# Design review: an antibody Fv against a RelE/ParE family toxin

The starting design was an antibody Fv set against a largely helical surface of a bacterial type II RelE/ParE family toxin.

Target sequence: MTDRVKTLIPRQAANQDAADAVDYLVREAGLEVALRFIEAFEDACLHISTHPESGSPRFGWELDRPGLRVWPVQGFGYLAFYYVEEDFVDLWRVLHTSRDIPSSLLGYLTD

Starting design, with each chain numbered sequentially: VH: QVQLQESGPGLVKPSETLSLTCTVSGSSLSSLAWHWVRQPPGKGLEGLGVIFKSGFILYNSALMSRVTISKDNSKSQVSLKMSSLTAADTAVYYCARILDGLRADVWGQGTTVTVSS VL: DIQMTQSPSSLSASLGDRVTISCSASQGIDKYLNWYQQKPDGTVKLLIYYADKLESGVPSRFSGSGSGTDYTLTISSLQPEDIATYYCQQYYPFPLTFGGGTKLEIK

This is the structural model for those sequences.
């Protein structure tokens, strides 16, 4: 049995979430911090791609969304929310832990 | 030796979708970031977006509704799709490798795309 | 989006001349600026990153300076191979935008 790296495909909303985080960090903390966020986000995505089953299912139960998993962006207060599909990882959102995560996810999930 | 080679259709009709590929040799596609840039005739360079190793993309906001960037690590290819073409999309299209600090250190030769009726 | 304005749009100079090219940003970019050289055959090369850092393998006659909104690229002694169009590009990450270019010719 070989571990397969699944292609991670960010949805438009997840890509926009990450882009917004970068823009915020450039303005508030400088480009060096924003570049470290990109690196940390990339590391999170690599982990999800290689170990998609390792993300916490906690928010899936709270929101009645079976299969929804979460993995943290290390060193930053962001969580990556994703589903594992047969051939890829479906990255749905990248949300700061201070946000109203249930409301943000429910608004997106009607999409 | 790192080499980037863009390829595409050359001539495309208005309203159609452009598909370009950048084939990478001598460098790991999966561990770096990649930029698509275009240059209309007689004009300057215009960035279209950067795809990072995770598949995260920073798009040019003016074009993001029409542009999709993707990659296929197994084929060592970065792709650009652009829908709803007009004559204004006539340009030379380049791909480039992005290193740390968002610097584009290696560029392809470019491929010319003409959008004409 | 951050607009980058380059001046002059074109420039002729003699071999050995000191050449200065300007780039102005529509807002402060805190030295997050690269300079690129595009040869007449279309080949593009990175010269300077972070406003004033020389890329490996680039001749020391190239230098960059600036802060805030105003940046310059300097060629201390113009050589024949420096015939090119020069572009600044800001990398405040969203979106990455280029200046309009400065076409440099030798008299």
């Amino acid at each position: 049995m070989t571990d397969r790296v699944k292609t991670l495909i960010p949805r438009q909303a997840a890509n926009q979430d990450a882009a917004d985080a970068v823009d915020y960090l450039v303005r508030e903390a400088g480009l060096e911090v924003a570049l470290r966020f990109i690196e940390a986000f990339e590391d999170a995505c690599l982990h999800i791609s290689t170990h998609p089953e390792s993300g916490s299912p906690r928010f899936g139960w709270e929101l009645d969304r079976p299969g929804l998993r979460v993995w943290p962006v290390q060193g930053f207060g962001y969580l990556a929310f994703y589903y594992v599909e047969e051939d890829f990882v479906d990255l749905w959102r990248v949300l700061h832990t201070s946000r109203d995560i249930p409301s943000s996810l429910l608004g997106y999930l009607t999409d | 030796q790192v080499q980037l080679q863009e390829s595409g259709p050359g001539l495309v009709k208005p309203s159609e979708t452009l598909s370009l590929t950048c084939t990478v040799s001598g460098s790991s596609l999966s561990s770096l970031a990649w930029h698509w840039v275009r240059q209309p005739p007689g004009k300057g360079l215009e960035g279209l977006g950067v795809i990072f190793k995770s598949g995260f993309i920073l798009y040019n906001s003016a074009l993001m509704s029409r542009v999709t960037i993707s990659k296929d690590n197994s084929k060592s290819q970065v792709s650009l799709k652009m829908s709803s073409l007009t004559a204004a999309d006539t340009a030379v299209y380049y791909c480039a490798r992005i290193l740390d600090g968002l610097r584009a250190d290696v560029w392809g030769q470019g491929t010319t795309v003409t959008v004409s009726s | 989006d951050i607009q980058m304005t380059q001046s002059p749009s074109s420039l002729s100079a003699s071999l050995g001349d000191r050449v200065t090219i300007s780039c102005s940003a529509s807002q402060g970019i805190d030295k997050y600026l690269n300079w690129y050289q595009q040869k007449p055959d279309g080949t593009v090369k990175l010269l300077i990153y972070y406003a004033d850092k020389l890329e490996s393998g680039v001749p020391s006659r190239f230098s960059g300076s600036g802060s805030g909104t105003d940046y310059t690229l300097t060629i201390s002694s113009l050589q024949p191979e420096d015939i090119a169009t020069y572009y600044c590009q800001q990398y405040y990450p969203f979106p990455l935008t280029f200046g309009g270019g400065t076409k440099l010719e030798i008299k």

CDR-H2 supplied most of the interface. Heavy F52 packed on target I38, heavy F56 on target N15, A18, A19 and F41, and heavy L58 on target A19. Heavy K53 and S54 hydrogen-bonded to target E42, and heavy I57 to target N15. Heavy L102 met target L35, light Y32 and Y91 covered target L31, and light Y92 rested on target V26.

All structures and outcomes here were computed, not measured.

## Round 1: heavy 54, light 32 and 92

Replacing heavy S with W at position 54, light Y with T at 32 and light Y with N at 92 left a far weaker predicted binder than the start. No reliable pose emerged. The serine's hydrogen bonding to target E42 and the tyrosines' packing on target L31 and V26 were all at stake, so the cause could not be singled out.

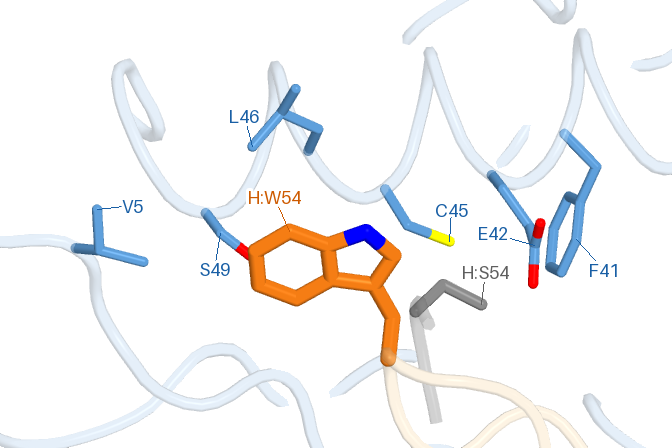
Heavy S to W at position 54 near target F41, E42 and C45, with the old side chain gray, the new one orange and target residues blue. Throughout, dashed lines are the polar contacts of just the one model drawn; the text follows the consensus of the predictions, so the two can differ.

## Round 2: heavy 57 and 59, light 32

For heavy I to Y at position 57, heavy Y to K at 59 and light Y to M at 32, the prediction was a large setback. Both heavy positions had bordered target N15. Flexible methionine may have covered target L31 less well than a ring, but the pose was too uncertain to tell.

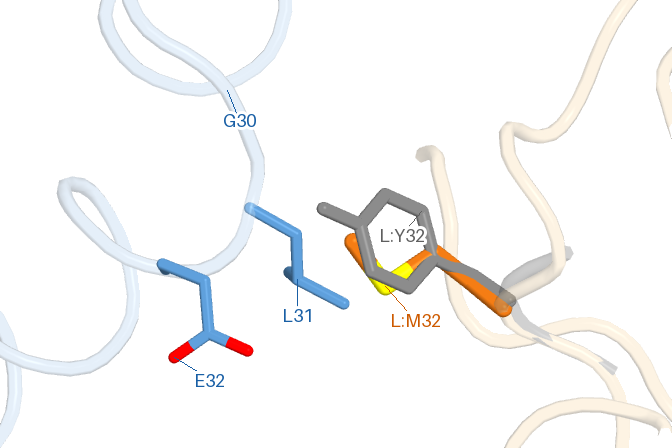
Light Y to M at position 32, overlaid on the earlier pose by target G30, L31 and E32.

## Round 3: heavy 101, light 92

With heavy G to N at position 101 and light Y to F at 92, predicted binding was weaker than in the best design so far. The glycine had made no lasting contact, and phenylalanine retained the kind of ring that had packed on target V26. The variant had no dependable placement, and the old contacts did not explain the decline.

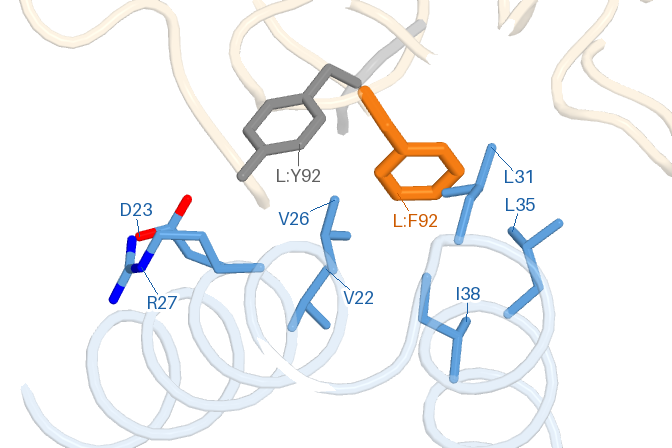
Light Y to F at position 92, overlaid on the earlier pose near target V22, V26 and L31.

## Round 4: heavy 55 and 58, light 91

In this model, heavy G to L at position 55, heavy L to F at 58 and light Y to S at 91 appeared to make binding much worse. The arrangement of the complex was unresolved. Added bulk may have crowded CDR-H2, where the glycine had grazed target P10 and N15 and the leucine had packed on target A19. The ring over target L31 was also removed.

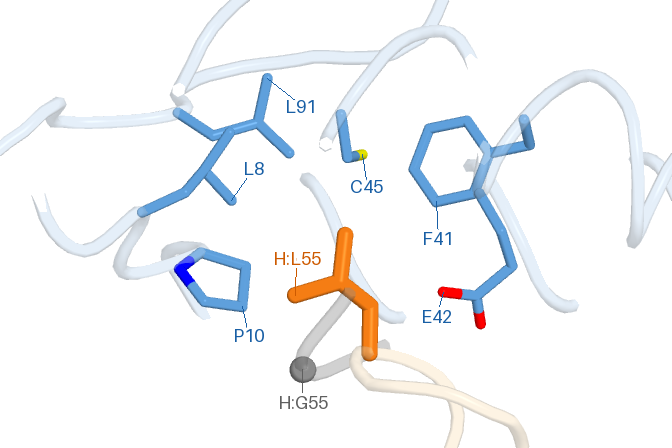
Heavy G to L at position 55 near target P10, F41 and E42.

## Round 5: heavy 102, light 32 and 93

Heavy L to F at position 102, light Y to N at 32 and light P to Y at 93 were predicted to destabilize the complex greatly. No convincing pose remained. Larger rings faced target L35 and the edge of target V26, while a small polar amide replaced the ring on target L31, possibly spoiling the fit across this nonpolar patch.

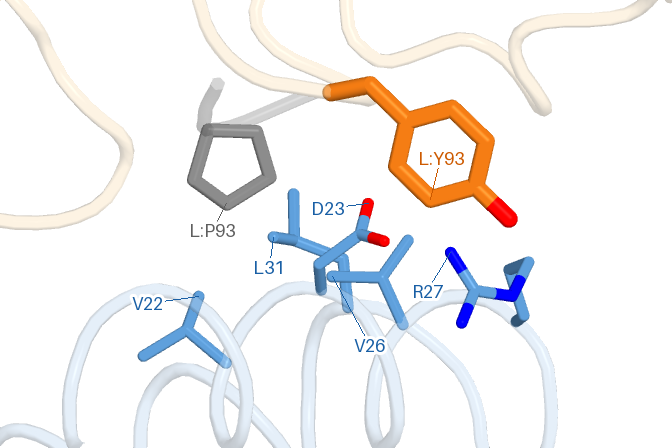
Light P to Y at position 93, overlaid on the earlier pose near target D23, V26 and L31.

## Round 6: heavy 52, light 93

Heavy F to N at position 52 and light P to T at 93 left a much weaker binder in the model, with no settled position on the toxin. The proline had only brushed target V26 and L31. The phenylalanine had packed on target I38, making the loss of its nonpolar face the likelier cause.

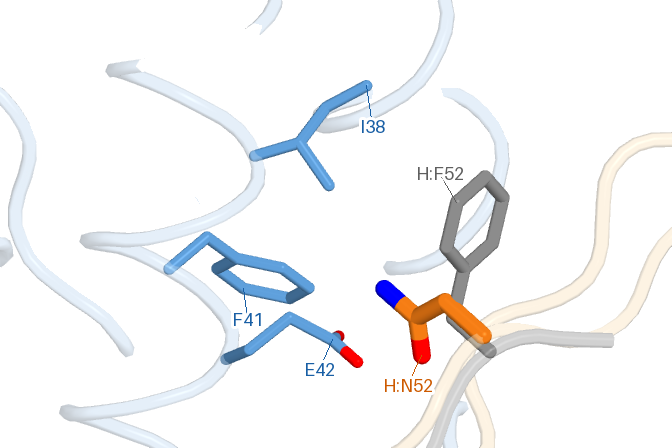
Heavy F to N at position 52, overlaid on the earlier pose by target I38, F41 and E42.

## Round 7: heavy 52 and 58

Heavy F to D at position 52 with heavy L to I at 58 amounted to a major predicted setback. Although the pose was uncertain, a carboxylate seemed ill suited to nonpolar target I38 and acidic target E42. Isoleucine's different branching may also have disturbed packing on target A19.

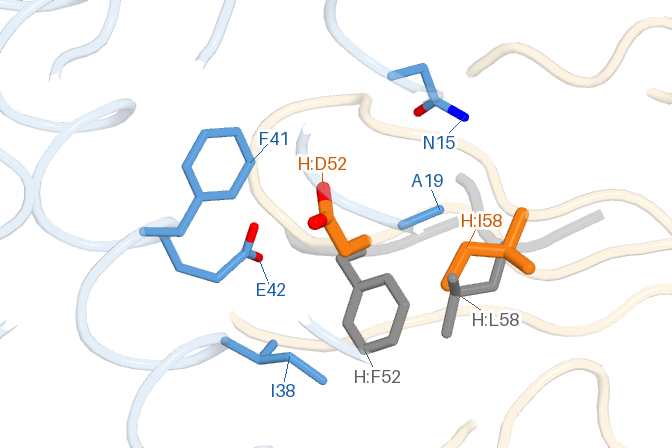
Heavy F to D at position 52 and L to I at 58, overlaid on the earlier pose near target A19, I38 and E42.

## Round 8: heavy 54 and 101, light 92

With heavy S to R at position 54, heavy G to T at 101 and light Y to N at 92, computed binding was stronger than in the starting design, and all three replacements were carried forward. Heavy R54 gave up serine's side-chain hydrogen bond to target E42 but kept the backbone one and formed a salt bridge with target D43. Heavy T101 grazed target L31, and light N92 still packed on target V26.

The pose shifted. Heavy K53 paired with target E39, and the backbones of heavy G55 and F56 bonded to target E42. Heavy I57 lost its bond to target N15, heavy F56 left target A19, and heavy K53 stopped packing on target E42. Matching positive side chains to this acidic helix plausibly drove the gain, though no replacement was tested alone.

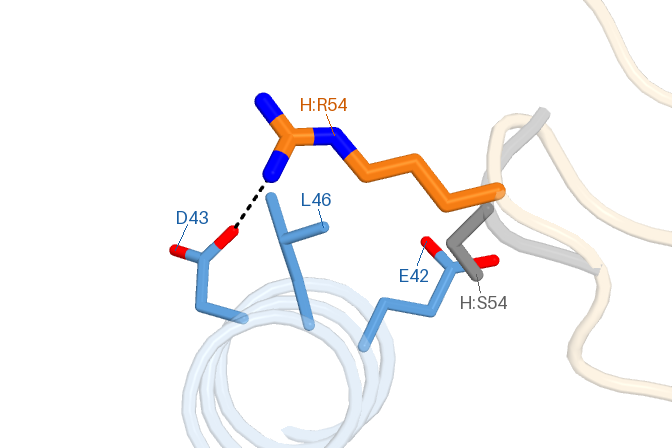
Heavy S to R at position 54 by target E42, D43 and L46, with the old binder overlaid on the new pose.

## Round 9: heavy 52, light 91 and 94

Heavy F to N at position 52, light Y to L at 91 and light F to T at 94 appeared, in the model, to bind far worse than the round 8 design. No trustworthy pose was found. The replacements stripped aromatic rings from target I38, L31 and the V22/V26 patch respectively, probably sacrificing too much nonpolar packing.

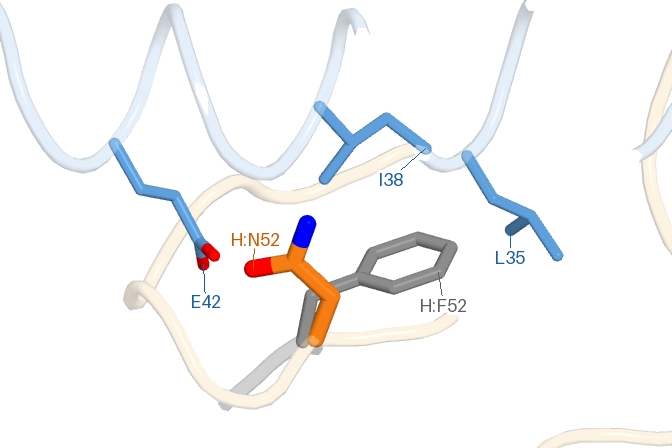
Heavy F to N at position 52, overlaid on the earlier pose near target L35, I38 and E42.

## Round 10: heavy 56 and 102, light 93

The predicted outcome of heavy F to I at position 56, heavy L to P at 102 and light P to Y at 93 was a sharply destabilized complex, with no clear placement. Heavy F56 had spanned target A18, V22, I38, F41 and E42, a reach isoleucine probably lacked. Proline may have bent the loop that packed on target L31 and L35, while tyrosine added bulk beside target D23.

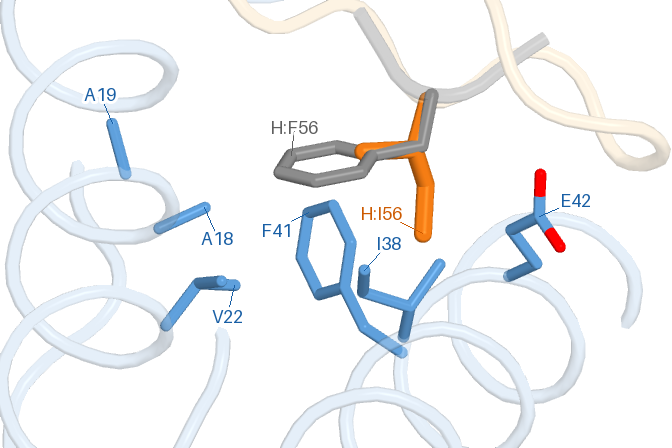
Heavy F to I at position 56, overlaid on the earlier pose among target A18, V22, I38 and F41.

## Round 11: heavy 52, light 32 and 91

Heavy F to Y at position 52, light Y to V at 32 and light Y to D at 91 left the binder far weaker by prediction. Heavy Y52 still packed on target I38 and added target E42. However, light V32 lost the packing and hydrogen bond to target L31, only skimming target V26, and light D91 held no contact.

The binder moved, gaining contacts with target P10, Q12 and N15 while heavy F56 left target A18, V22 and I38. The new contacts apparently could not repay the lost packing.

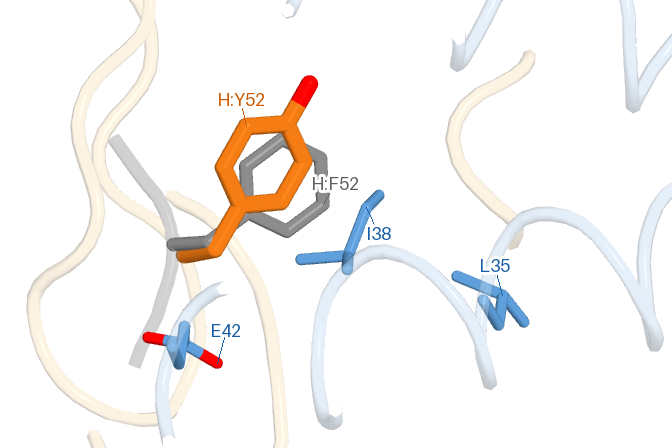
Heavy F to Y at position 52 by target L35, I38 and E42.

## Round 12: light 91 and 93

Light Y to S at position 91 with light P to G at 93 was a predicted improvement, and both were kept. Serine only brushed target L31, and glycine gave up proline's packing on target D23. Light Y32 lost its bond to the target L31 backbone, and light N92 stopped packing on target V26, while heavy R54 gained packing on target L46.

These contacts did not readily explain the gain, though a slimmer CDR-L3 may have let the heavy chain seat better. The same serine had appeared in round 4, showing how much context mattered.

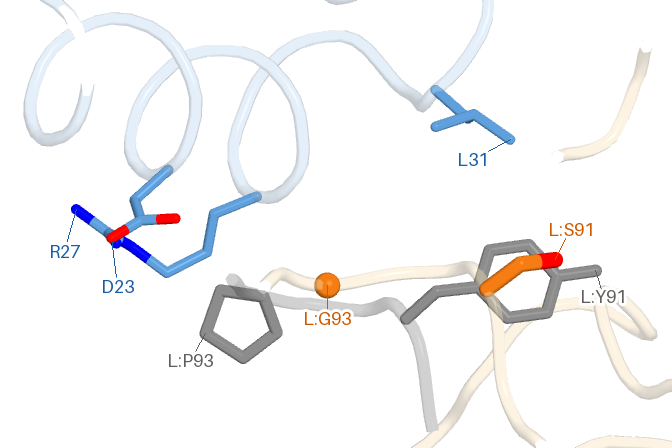
Light Y to S at position 91 and P to G at 93 near target D23, R27 and L31.

## Round 13: light 91 and 93

With light S to E at position 91 and light G to S at 93, modelled binding was weaker than in the round 12 design. The new side chains only skimmed target L31 and V26 respectively, and heavy K53 lost its salt bridge to target E39. That loss, or an unpaired charge beside a leucine, could have accounted for the decline.

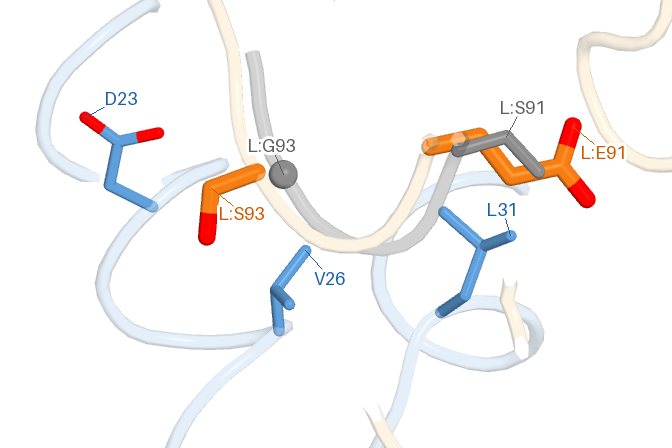
Light S to E at position 91 and G to S at 93 near target D23, V26 and L31.

## Round 14: heavy 54, light 92 and 93

In this model, heavy R to A at position 54, light N to Y at 92 and light G to S at 93 appeared to worsen binding. Alanine kept the backbone bond and packing at target E42 and reached target C45, but lost the target D43 salt bridge and L46 packing. The light replacements made only glancing contacts. Heavy K53 regained its bond to target E42, and heavy F56 and I57 returned to target N15, apparently without making up for the arginine.

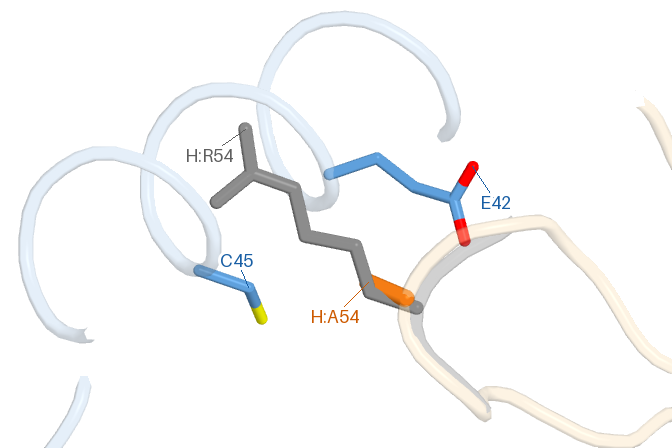
Heavy R to A at position 54 by target E42 and C45, with the old binder overlaid on the new pose.

## Round 15: heavy 57, 98 and 100

Heavy I to V at position 57, heavy I to L at 98 and heavy D to G at 100 were predicted to stabilize the complex relative to round 12, and were kept. None of these positions had held a steady contact, and afterward only the glycine brushed target L35. Neighboring heavy T101, however, now packed on target L31 and E32. Removing a negative charge near an acidic surface, or loosening CDR-H3, may have allowed this.

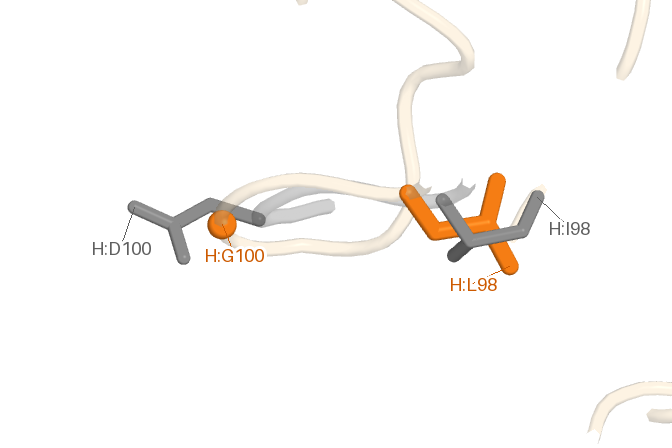
Heavy D to G at position 100 and I to L at 98, with no target residue near enough to be drawn.

## The resulting design

The round 15 design was the best overall, combining the replacements from rounds 8, 12 and 15. It was predicted to bind far better than the start, with a confidently modelled interface.

Final sequence: VH: QVQLQESGPGLVKPSETLSLTCTVSGSSLSSLAWHWVRQPPGKGLEGLGVIFKRGFVLYNSALMSRVTISKDNSKSQVSLKMSSLTAADTAVYYCARLLGTLRADVWGQGTTVTVSS VL: DIQMTQSPSSLSASLGDRVTISCSASQGIDKYLNWYQQKPDGTVKLLIYYADKLESGVPSRFSGSGSGTDYTLTISSLQPEDIATYYCQQSNGFPLTFGGGTKLEIK

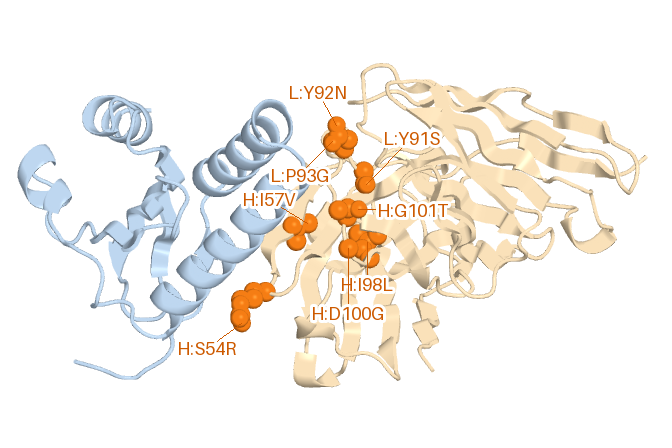
The whole final complex, with the target pale blue, the binder pale orange and side chains that differ from the start as orange spheres.

## What the target wanted

The predictions favored positive charge against the acidic helix, with heavy K53 on target E39 and heavy R54 on target D43 and L46. The backbone of heavy positions 54 to 56 gripped target E42.

They also favored nonpolar cover alongside: heavy F52 on target I38, heavy F56 among target A18, I38 and F41, heavy L58 on target A19, heavy L102 on target L35 and light F94 on target V22. Light Y32 and heavy T101 covered target L31 and E32, the tyrosine hydrogen-bonding to the glutamate. Small residues suited heavy 100 and light 91 and 93.

The predictions disfavored variants that replaced heavy F52, heavy F56 or light Y32, added bulk at heavy 55 or light 93, or put an acid at light 91. Because replacements always came in groups, each of these preferences remained an inference.